Side-chain chemistry for a minibinder against a Flammeovirga DUF3828 protein

How do you bind a surface where acidic side chains, amides and loop backbone sit right beside hydrophobic residues? Covering the nonpolar parts is generally favorable, but every polar group stripped of water needs a new partner. That is the problem posed by this site on a DUF3828 domain-containing protein from Flammeovirga.

Target sequence: MSKIFLSIFISLNIFTIQQPKDTVLEFYDWYINKGGQNILNIIYVEKENGMTGLNLIEIENELTKSGFFTQELITTYIASFANCNEKLTHLKYSDYLKIEDIFDLEELACGVQYPYWIGDSMEDPKVFKAEKMVKLDSTTEHVTIFFPDALLRLNVELKYQNKKWLINSIK

Starting binder, a helical protein of 83 residues: MEDFVKKVKKFFAKYRKEYPNDPEFQKIFYLLKKIFKSMEENPLDDEELKKYKKRLEKILEKKGDEEMVEELKKIFREIDEEE

Predicted structure:
């Protein structure tokens, strides 16, 4: 094979059509190894009226900016904190800072979900692989991501939208 | 068990003021919740508890606060000795 053919073949592989598993692997590399978990960290913040809330506007913006997710996932994910965020509007931020008992923090409607799209694992598993791919139709595929160190498997649903495979749910 | 819970609450009260929104401390907090839930729901399941303790140790290696890490390790050593 000539050097020209090898160069063309390498270029084609760089520009190959992104597969659903590539989106999943790129997301988890970003999430685990490139600070994505900290970027997406939901925290308690002071609102303009001095009450407590969650940084959900920032999280929504970061999810959108990342480019990994469907709008449906982003909307659903943010909405899942709505009841918790509403309850926090009745708590002064100064009173939030005075809470010292771990179980009193637990009783806030927003037990901080580090459901982190690495399940219940609080360690950052460095090894992960796309274990199983199931194509449901021309625009929908499921990828099983496996974390051997945690013995964790997650099912990632991807949708094809705007010439890209985007993460639509992680379960 | 009551003594362990009291020690962890005291630990948390001390260090929460230092790290109110620190992402690594929030990971420690969440993992301590999982440990309490596991001990409450499955008090005889040593394998699940060992798994969470191992995960906690790895997070503590990253935190870099040696005094805090040693205090938390001491609390866990004391519960192991009582069982």
């Amino acid at each position: 094979m000539s050097k020209i053919f090898l160069s063309i073949f390498i270029s084609l592989n760089i520009f190959t059509i992104q597969q659903p598993k590539d989106t999943v692997l790129e997301f988890y590399d970003w999430y685990i190894n490139k600070g994505g978990q900290n970027i997406l960290n939901i925290i308690y913040v002071e609102k303009e009226n001095g009450m407590t809330g969650l940084n959900l506007i920032e999280i929504e913006n970061e999810l959108t900016k990342s480019g990994f997710f469907t709008q449906e996932l982003i909307t659903t994910y943010i909405a899942s904190f709505a009841n918790c965020n509403e309850k926090l509007t009745h708590l002064k931020y100064s009173d939030y800072l005075k809470i010292e008992d771990i179980f009193d923090l637990e009783e806030l409607a927003c037990g901080v979900q580090y459901p982190y799209w690495i399940g219940d694992s609080m360690e950052d598993p460095k090894v992960f692989k796309a274990e199983k791919m199931v194509k449901l139709d021309s625009t929908t595929e499921h990828v099983t991501i496996f974390f051997p160190d945690a013995l964790l498997r997650l099912n990632v649903e991807l949708k094809y939208q705007n010439k890209k495979w985007l993460i639509n749910s992680i379960k | 068990m009551e003594d362990f819970v009291k020690k962890v609450k005291k630990f948390f009260a001390k260090y929460r003021k230092e790290y109110p929104n620190d992402p690594e401390f929030q990971k420690i907090f969440y993992l301590l919740k999982k440990i309490f839930k596991s001990m409450e729901e499955n008090p005889l399941d040593d394998e699940e508890l060992k798994k969470y303790k191992k995960r906690l140790e790895k997070i503590l290696e990253k935190k870099g606060d040696e005094e805090m890490v040693e205090e938390l390790k001491k609390i866990f050593r004391e519960i192991d000795e009582e069982e």

Binding has not been measured, and all structures and effects here are computational predictions. Each candidate is made from the baseline, meaning the best design so far, and compared with it. Replacements are always in the binder.

1. F12M/K17L, both in helix 1, leaves predicted binding about unchanged. An aromatic ring becomes a flexible thioether, and a positive charge gives way to leucine. The binder has no reliable placement on the target before or after, so there are no contacts to interpret. The starting design remains the baseline.

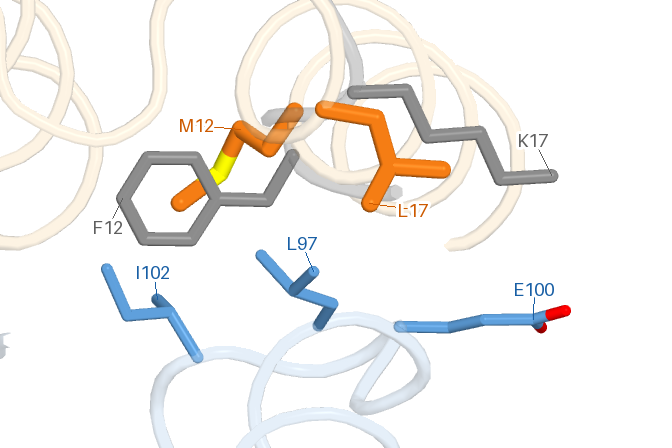
F12M/K17L near target L97, E100 and I102, with old side chains in gray, new ones in orange and target residues in blue. Only one of the repeated predictions is pictured each time, with dashes for its possible hydrogen bonds; only those that persist from model to model count as bonds in the text.

2. K9F/R16Y is expected to reduce affinity. Two long, positively charged side chains on helix 1 become aromatic. Losing positive charge could be unhelpful against an acidic site, but with neither complex modelled confidently, that is only a guess. The pair is dropped.

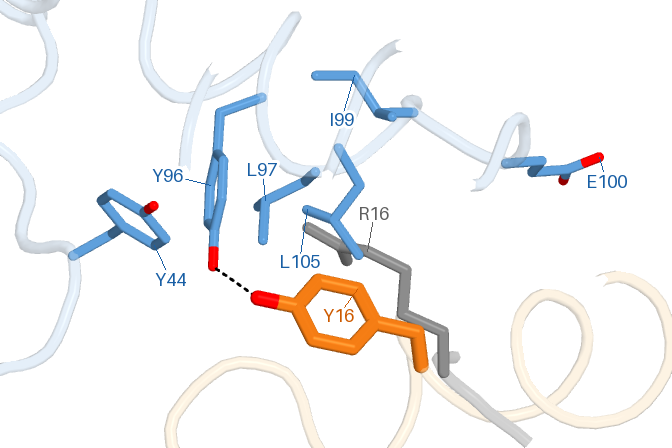
R16Y with target Y44, Y96, L97, I99, E100 and L105.

3. With K34S in helix 2, predicted binding stays about the same. The lysine has no dependable contacts to compare, and the small serine only grazes target M122, apparently too little to matter. The baseline keeps K34.

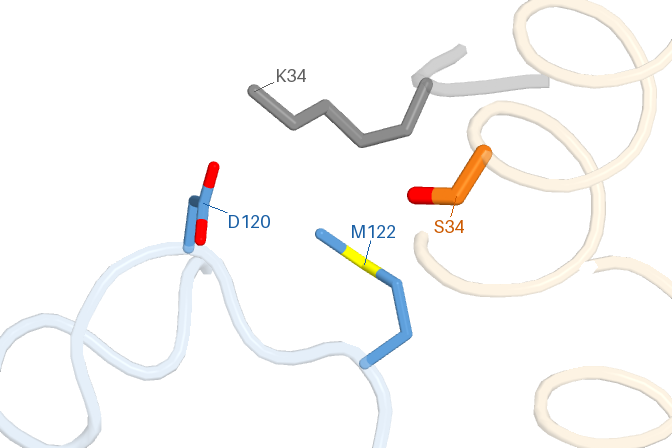
K34S beside target D120 and M122.

4. R16I/F29I is expected to have little effect on affinity. Isoleucine replaces an arginine in helix 1 and a phenylalanine in helix 2, and the binding geometry stays uncertain. A tie between two poorly placed designs says little about either position, and neither replacement is kept.

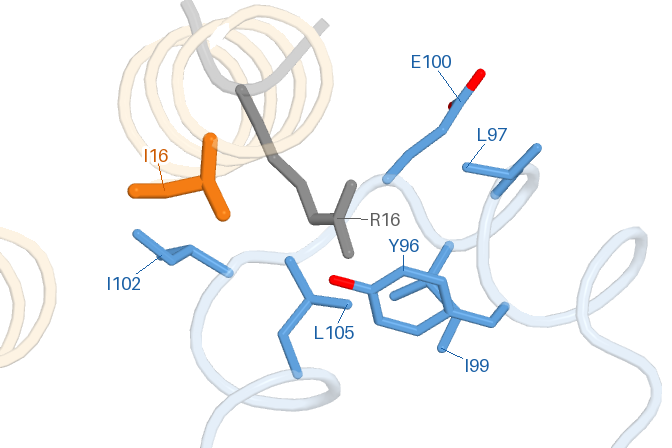
R16I among target Y96, L97, I99, E100, I102 and L105.

5. For A13F/Q26D/F36E/I59V, predicted binding is reduced. The replacements span helices 1 to 3 and again yield no trustworthy complex. The new carboxylates on helix 2 might be repelled by the target's acidic residues, but none of the four changes can be singled out. All are discarded.

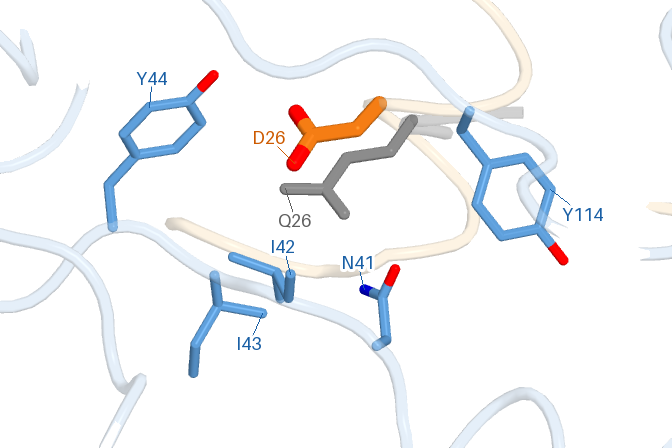
Q26D near target N41, I42, I43, Y44 and Y114.

6. P23L/F29L, both in helix 2, is expected to enhance affinity. The binder now takes up a defined position, with L23 against target Q37, N38, N41 and Y114, and binder L29 against target I102. Leucine reaches farther than proline and restores a backbone NH, so it may alter both the packing and the start of the helix. Either replacement could be responsible, and both enter the baseline.

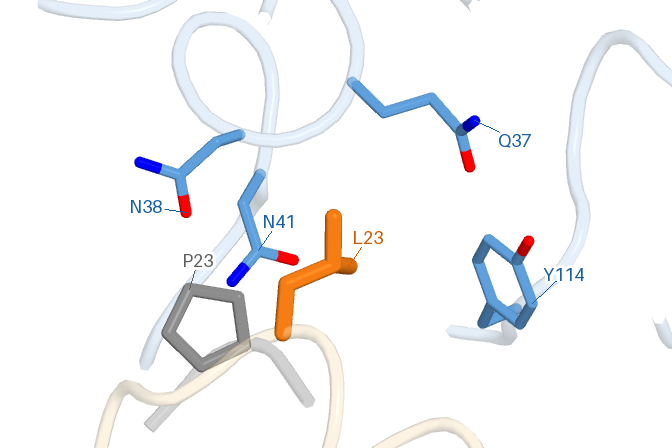
P23L with target Q37, N38, N41 and Y114.

7. R16V in helix 1 reduces predicted binding. In the baseline, the arginine hydrogen-bonds to the backbone of target Y96, L97 and I99 while lying against the latter two. With valine, the complex becomes uncertain again. Once the binder is seated, this position probably needs a long hydrogen-bond donor to reach those carbonyls, which valine cannot supply. R16 stays.

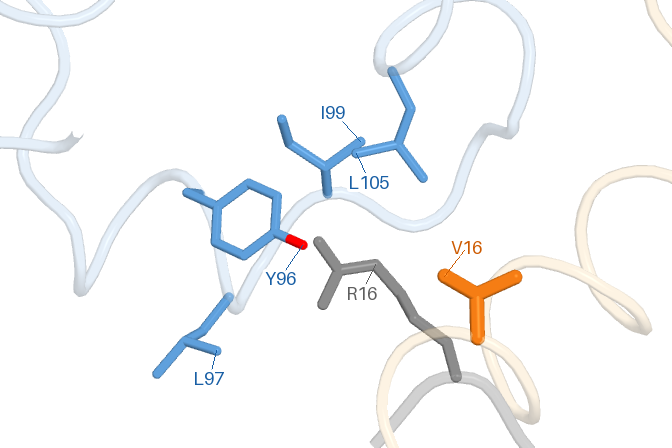
R16V facing target Y96, L97, I99 and L105.

8. L23E/K62R is expected to reduce affinity sharply. Beforehand, binder L23 rests on target Q37, N38, N41 and Y114, and K62 in helix 3 forms a salt bridge with target D124. Afterward, no reliable placement remains. Putting a carboxylate where leucine was packed seems the likelier cause, since arginine preserves lysine's charge, but the two are not tested apart. Neither is kept.

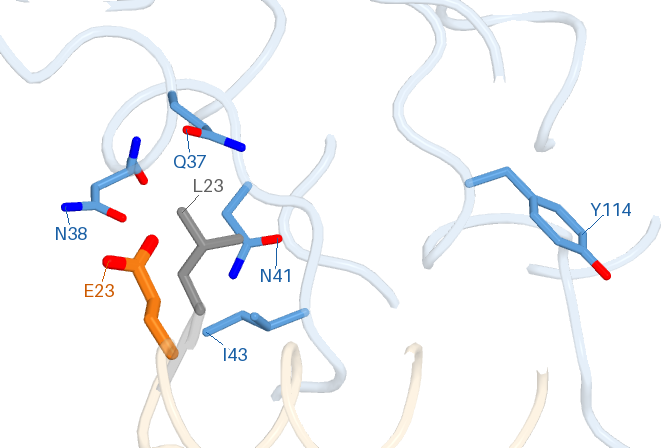
L23E near target Q37, N38, N41, I43 and Y114.

9. With L49K/K51Y in helix 3, predicted binding is improved. Neither position touches the target consistently, before or after. Elsewhere, the backbone of binder N21 gains a hydrogen bond to target N41, binder R16 loses its bond to the target L97 backbone, and binder L23 and K27 lose contact with target Y114. These shifts do not clearly explain the gain, which may be indirect. This candidate becomes the baseline.

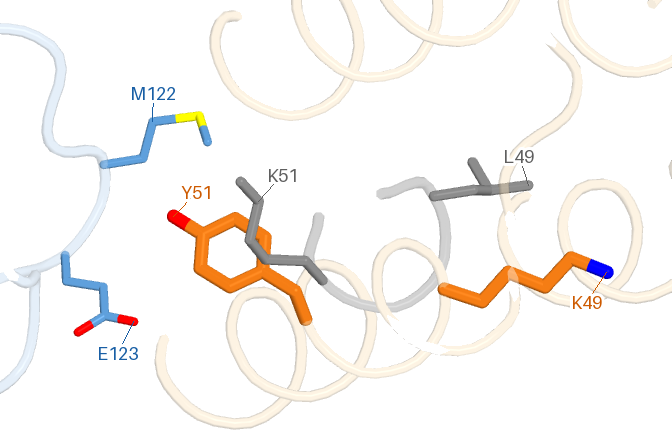
L49K/K51Y shown with target M122 and E123.

10. A13K/N21K/L23P/Q26K greatly reduces predicted binding. All four are interface positions: binder A13 touches target E100, the binder's loop residue N21 engages target N41, I43 and Y44, binder L23 covers target Q37, N38 and N41, and binder Q26 hydrogen-bonds to target N41 and touches V112. The candidate cannot be placed with confidence. Disturbing so much together may simply be too costly, and the baseline stands.

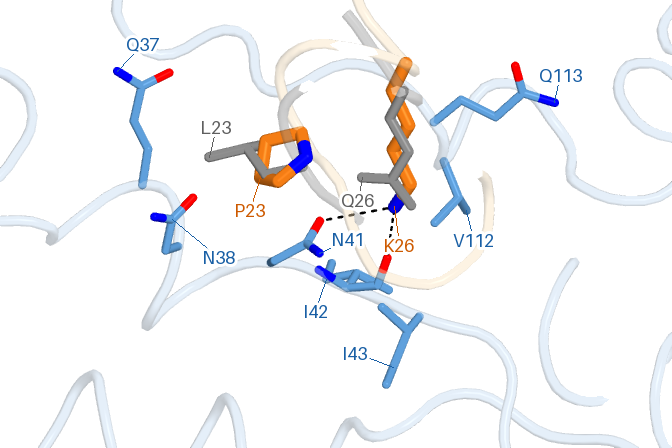
L23P/Q26K with target Q37, N38, N41, I42, I43, V112 and Q113.

11. K33L in helix 2 is expected to enhance affinity. The lysine's salt bridge with target E106 is exchanged for leucine packing against target I102, F103 and V112, and binder R16 recovers its bond to the target L97 backbone. Exposed ion pairs compete with water and often contribute little, so covering this hydrophobic patch is plausibly worth more. L33 is carried forward.

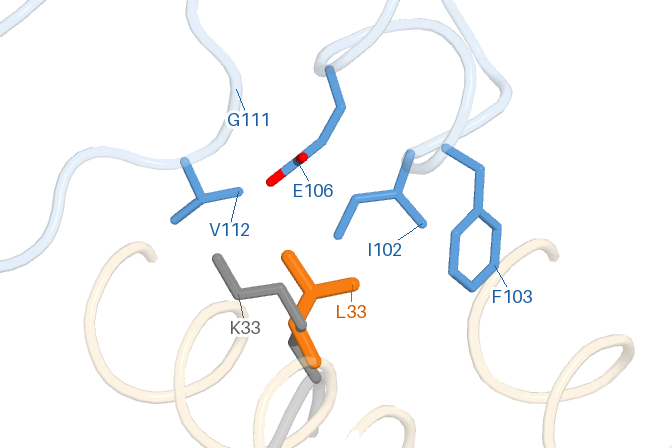
K33L among target I102, F103, E106, G111 and V112.

12. After N21M, in the loop between helices 1 and 2, predicted binding is reduced. Asparagine and methionine both lie against target I43, so the contacts offer no explanation. The loop may prefer a polar residue, and the baseline retains N21.

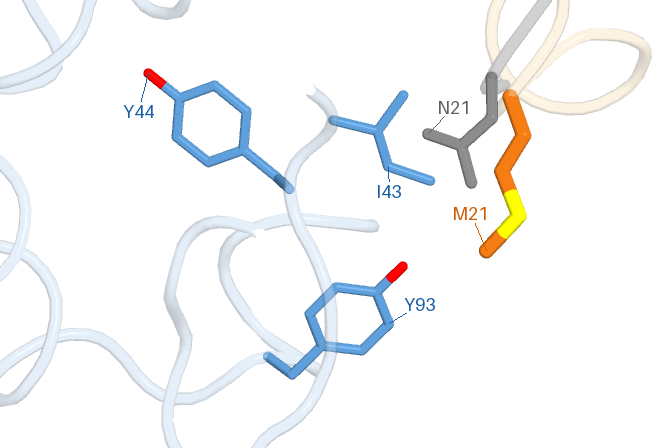
N21M beside target I43, Y44 and Y93.

13. P20H, at the end of helix 1, improves predicted binding. Proline makes no lasting contact, whereas histidine hydrogen-bonds to target Y96 and nestles against Y96 and L97. Binder R16 also gains a hydrogen bond to target Y96, and binder R55 a salt bridge with target D120, although binder V5, K9 and F12 lose some packing. A ring that can both pack and hydrogen-bond seems well matched to this tyrosine and leucine pair. H20 joins the baseline.

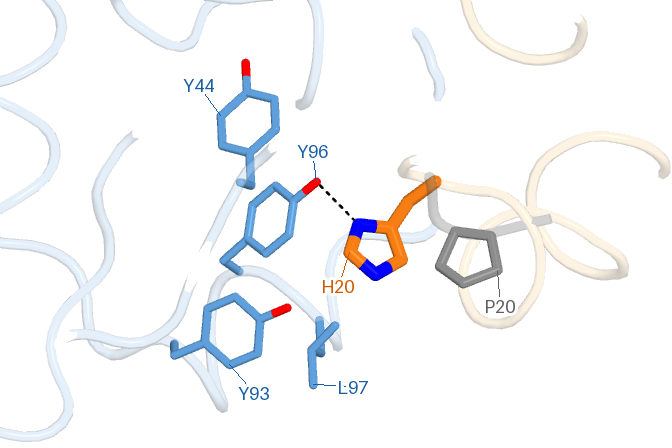
P20H with target Y44, Y93, Y96 and L97.

14. F12I/R16K/F36I/F76L is expected to enhance affinity. Binder I12 keeps the phenylalanine's contacts with target E100, I102 and L105, but not D101. Binder K16 still bonds to the backbone of target Y96 and L97, gives up the bond to the Y96 side chain, and lies along target Y96, I99 and L105. In helix 2, I36 touches target F103 as its predecessor did, while position 76 in helix 4 stays out of the interface. Among other shifts, binder K37 gains a salt bridge with target E106, and binder K9 loses one with target D101. Smaller side chains may fit more comfortably, but the credit belongs to the set, which is adopted whole.

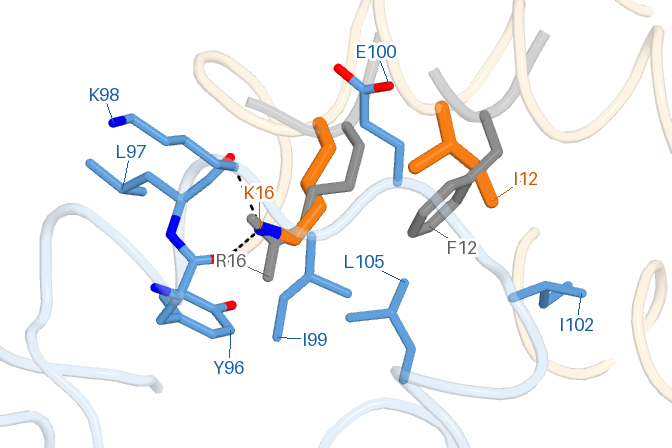
F12I/R16K near target Y96, L97, K98, I99, E100, I102 and L105.

15. Q26N/L31I in helix 2 lowers predicted affinity. Glutamine hydrogen-bonds to the backbone of target I42, whereas asparagine, a methylene shorter, merely brushes target Q113. Either residue at binder position 31 contacts target M122. Lost reach is a reasonable suspect, though isoleucine also suits helices less well than leucine. New contacts from binder V8 to target I102 and binder K34 to target D120 apparently do not compensate, and the pair is dropped.

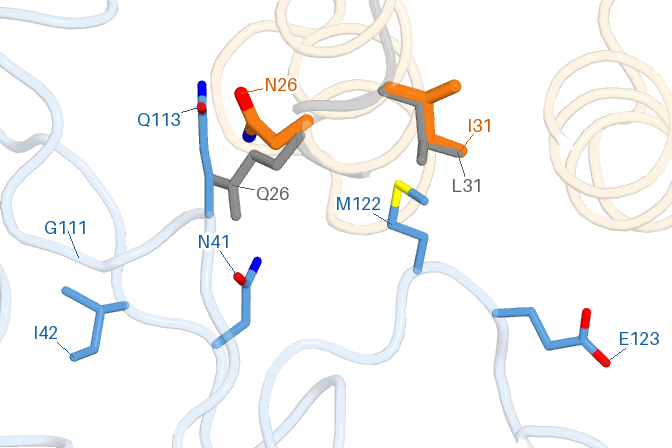
Q26N/L31I with target N41, I42, G111, Q113, M122 and E123.

16. N21I is expected to reduce affinity substantially. The loop residue keeps its backbone hydrogen bond to target N41 and its contact with target I43, but loses the bond to the target Y44 backbone. Binder H20 also loses its bond to target Y96, while binder K34 pairs with target D120. A hydrophobic, beta-branched residue may distort this turn and displace its neighbor. N21 stays.

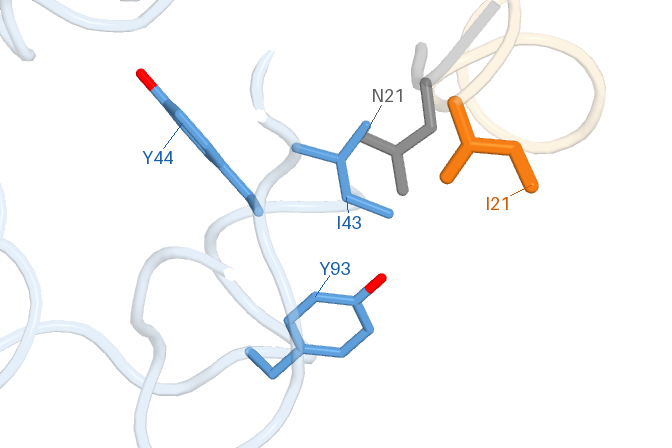
N21I beside target I43, Y44 and Y93.

17. With N21K/L60A, predicted binding is essentially unchanged. Lysine preserves the contacts with target N41 and I43 but also lacks the bond to target Y44, so that loss alone is unlikely to explain the isoleucine result. Position 60 in helix 3 has no stable target contact either way. Binder V8 picks up target I102, and binder L33 loses target F103. A flexible polar residue appears tolerable in the loop, although L60A could be masking a cost. The baseline is retained.

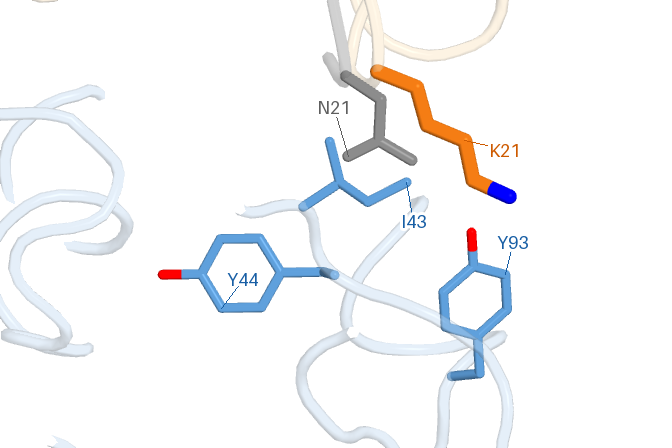
N21K beside target I43, Y44 and Y93.

The best design overall is candidate 14, which carries F12I/R16K/P20H/P23L/F29L/K33L/F36I/L49K/K51Y/F76L. Its interface is confidently modelled, and its predicted binding is far better than that of the starting design.

Final sequence: MEDFVKKVKKFIAKYKKEYHNDLEFQKILYLLLKIIKSMEENPLDDEEKKYYKKRLEKILEKKGDEEMVEELKKILREIDEEE

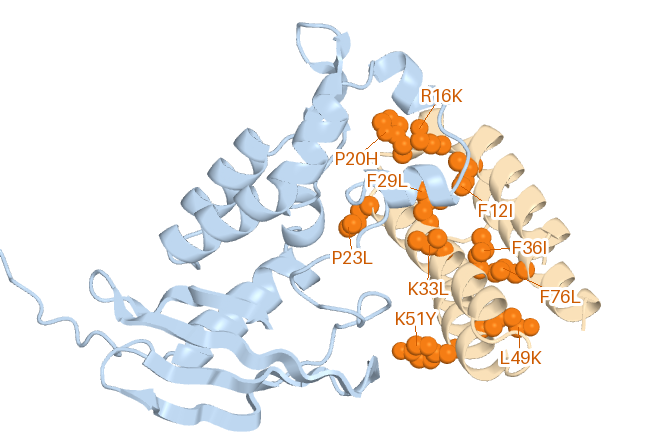
The whole final complex, with the target in pale blue, the binder in pale orange and side chains that differ from the start as orange spheres.

So what does this target want? On binder helix 1, the predictions favor a long, positively charged donor at position 16 for the backbone of target Y96 and L97, with histidine at 20 against the same residues. They also favor aliphatic side chains at binder positions 12, 33 and 36, covering target I102, F103 and L105. Positions 16, 20 and 33 have the clearest support, because each is tested alone.

Around target Q37 to Y44, the preferred binder residues are a polar one at 21, leucine at 23 and glutamine at 26, though the last two are judged only from combined replacements. In the final model, binder K27, Y30 and L31 gather around target M122, while binder K37 and R55 supply positive charge for target E106, D120 and E123.

The predictions argue against valine at binder position 16 and hydrophobic residues at 21, especially isoleucine. Less directly, they disfavor glutamate or proline at 23 and a shorter or charged side chain at 26.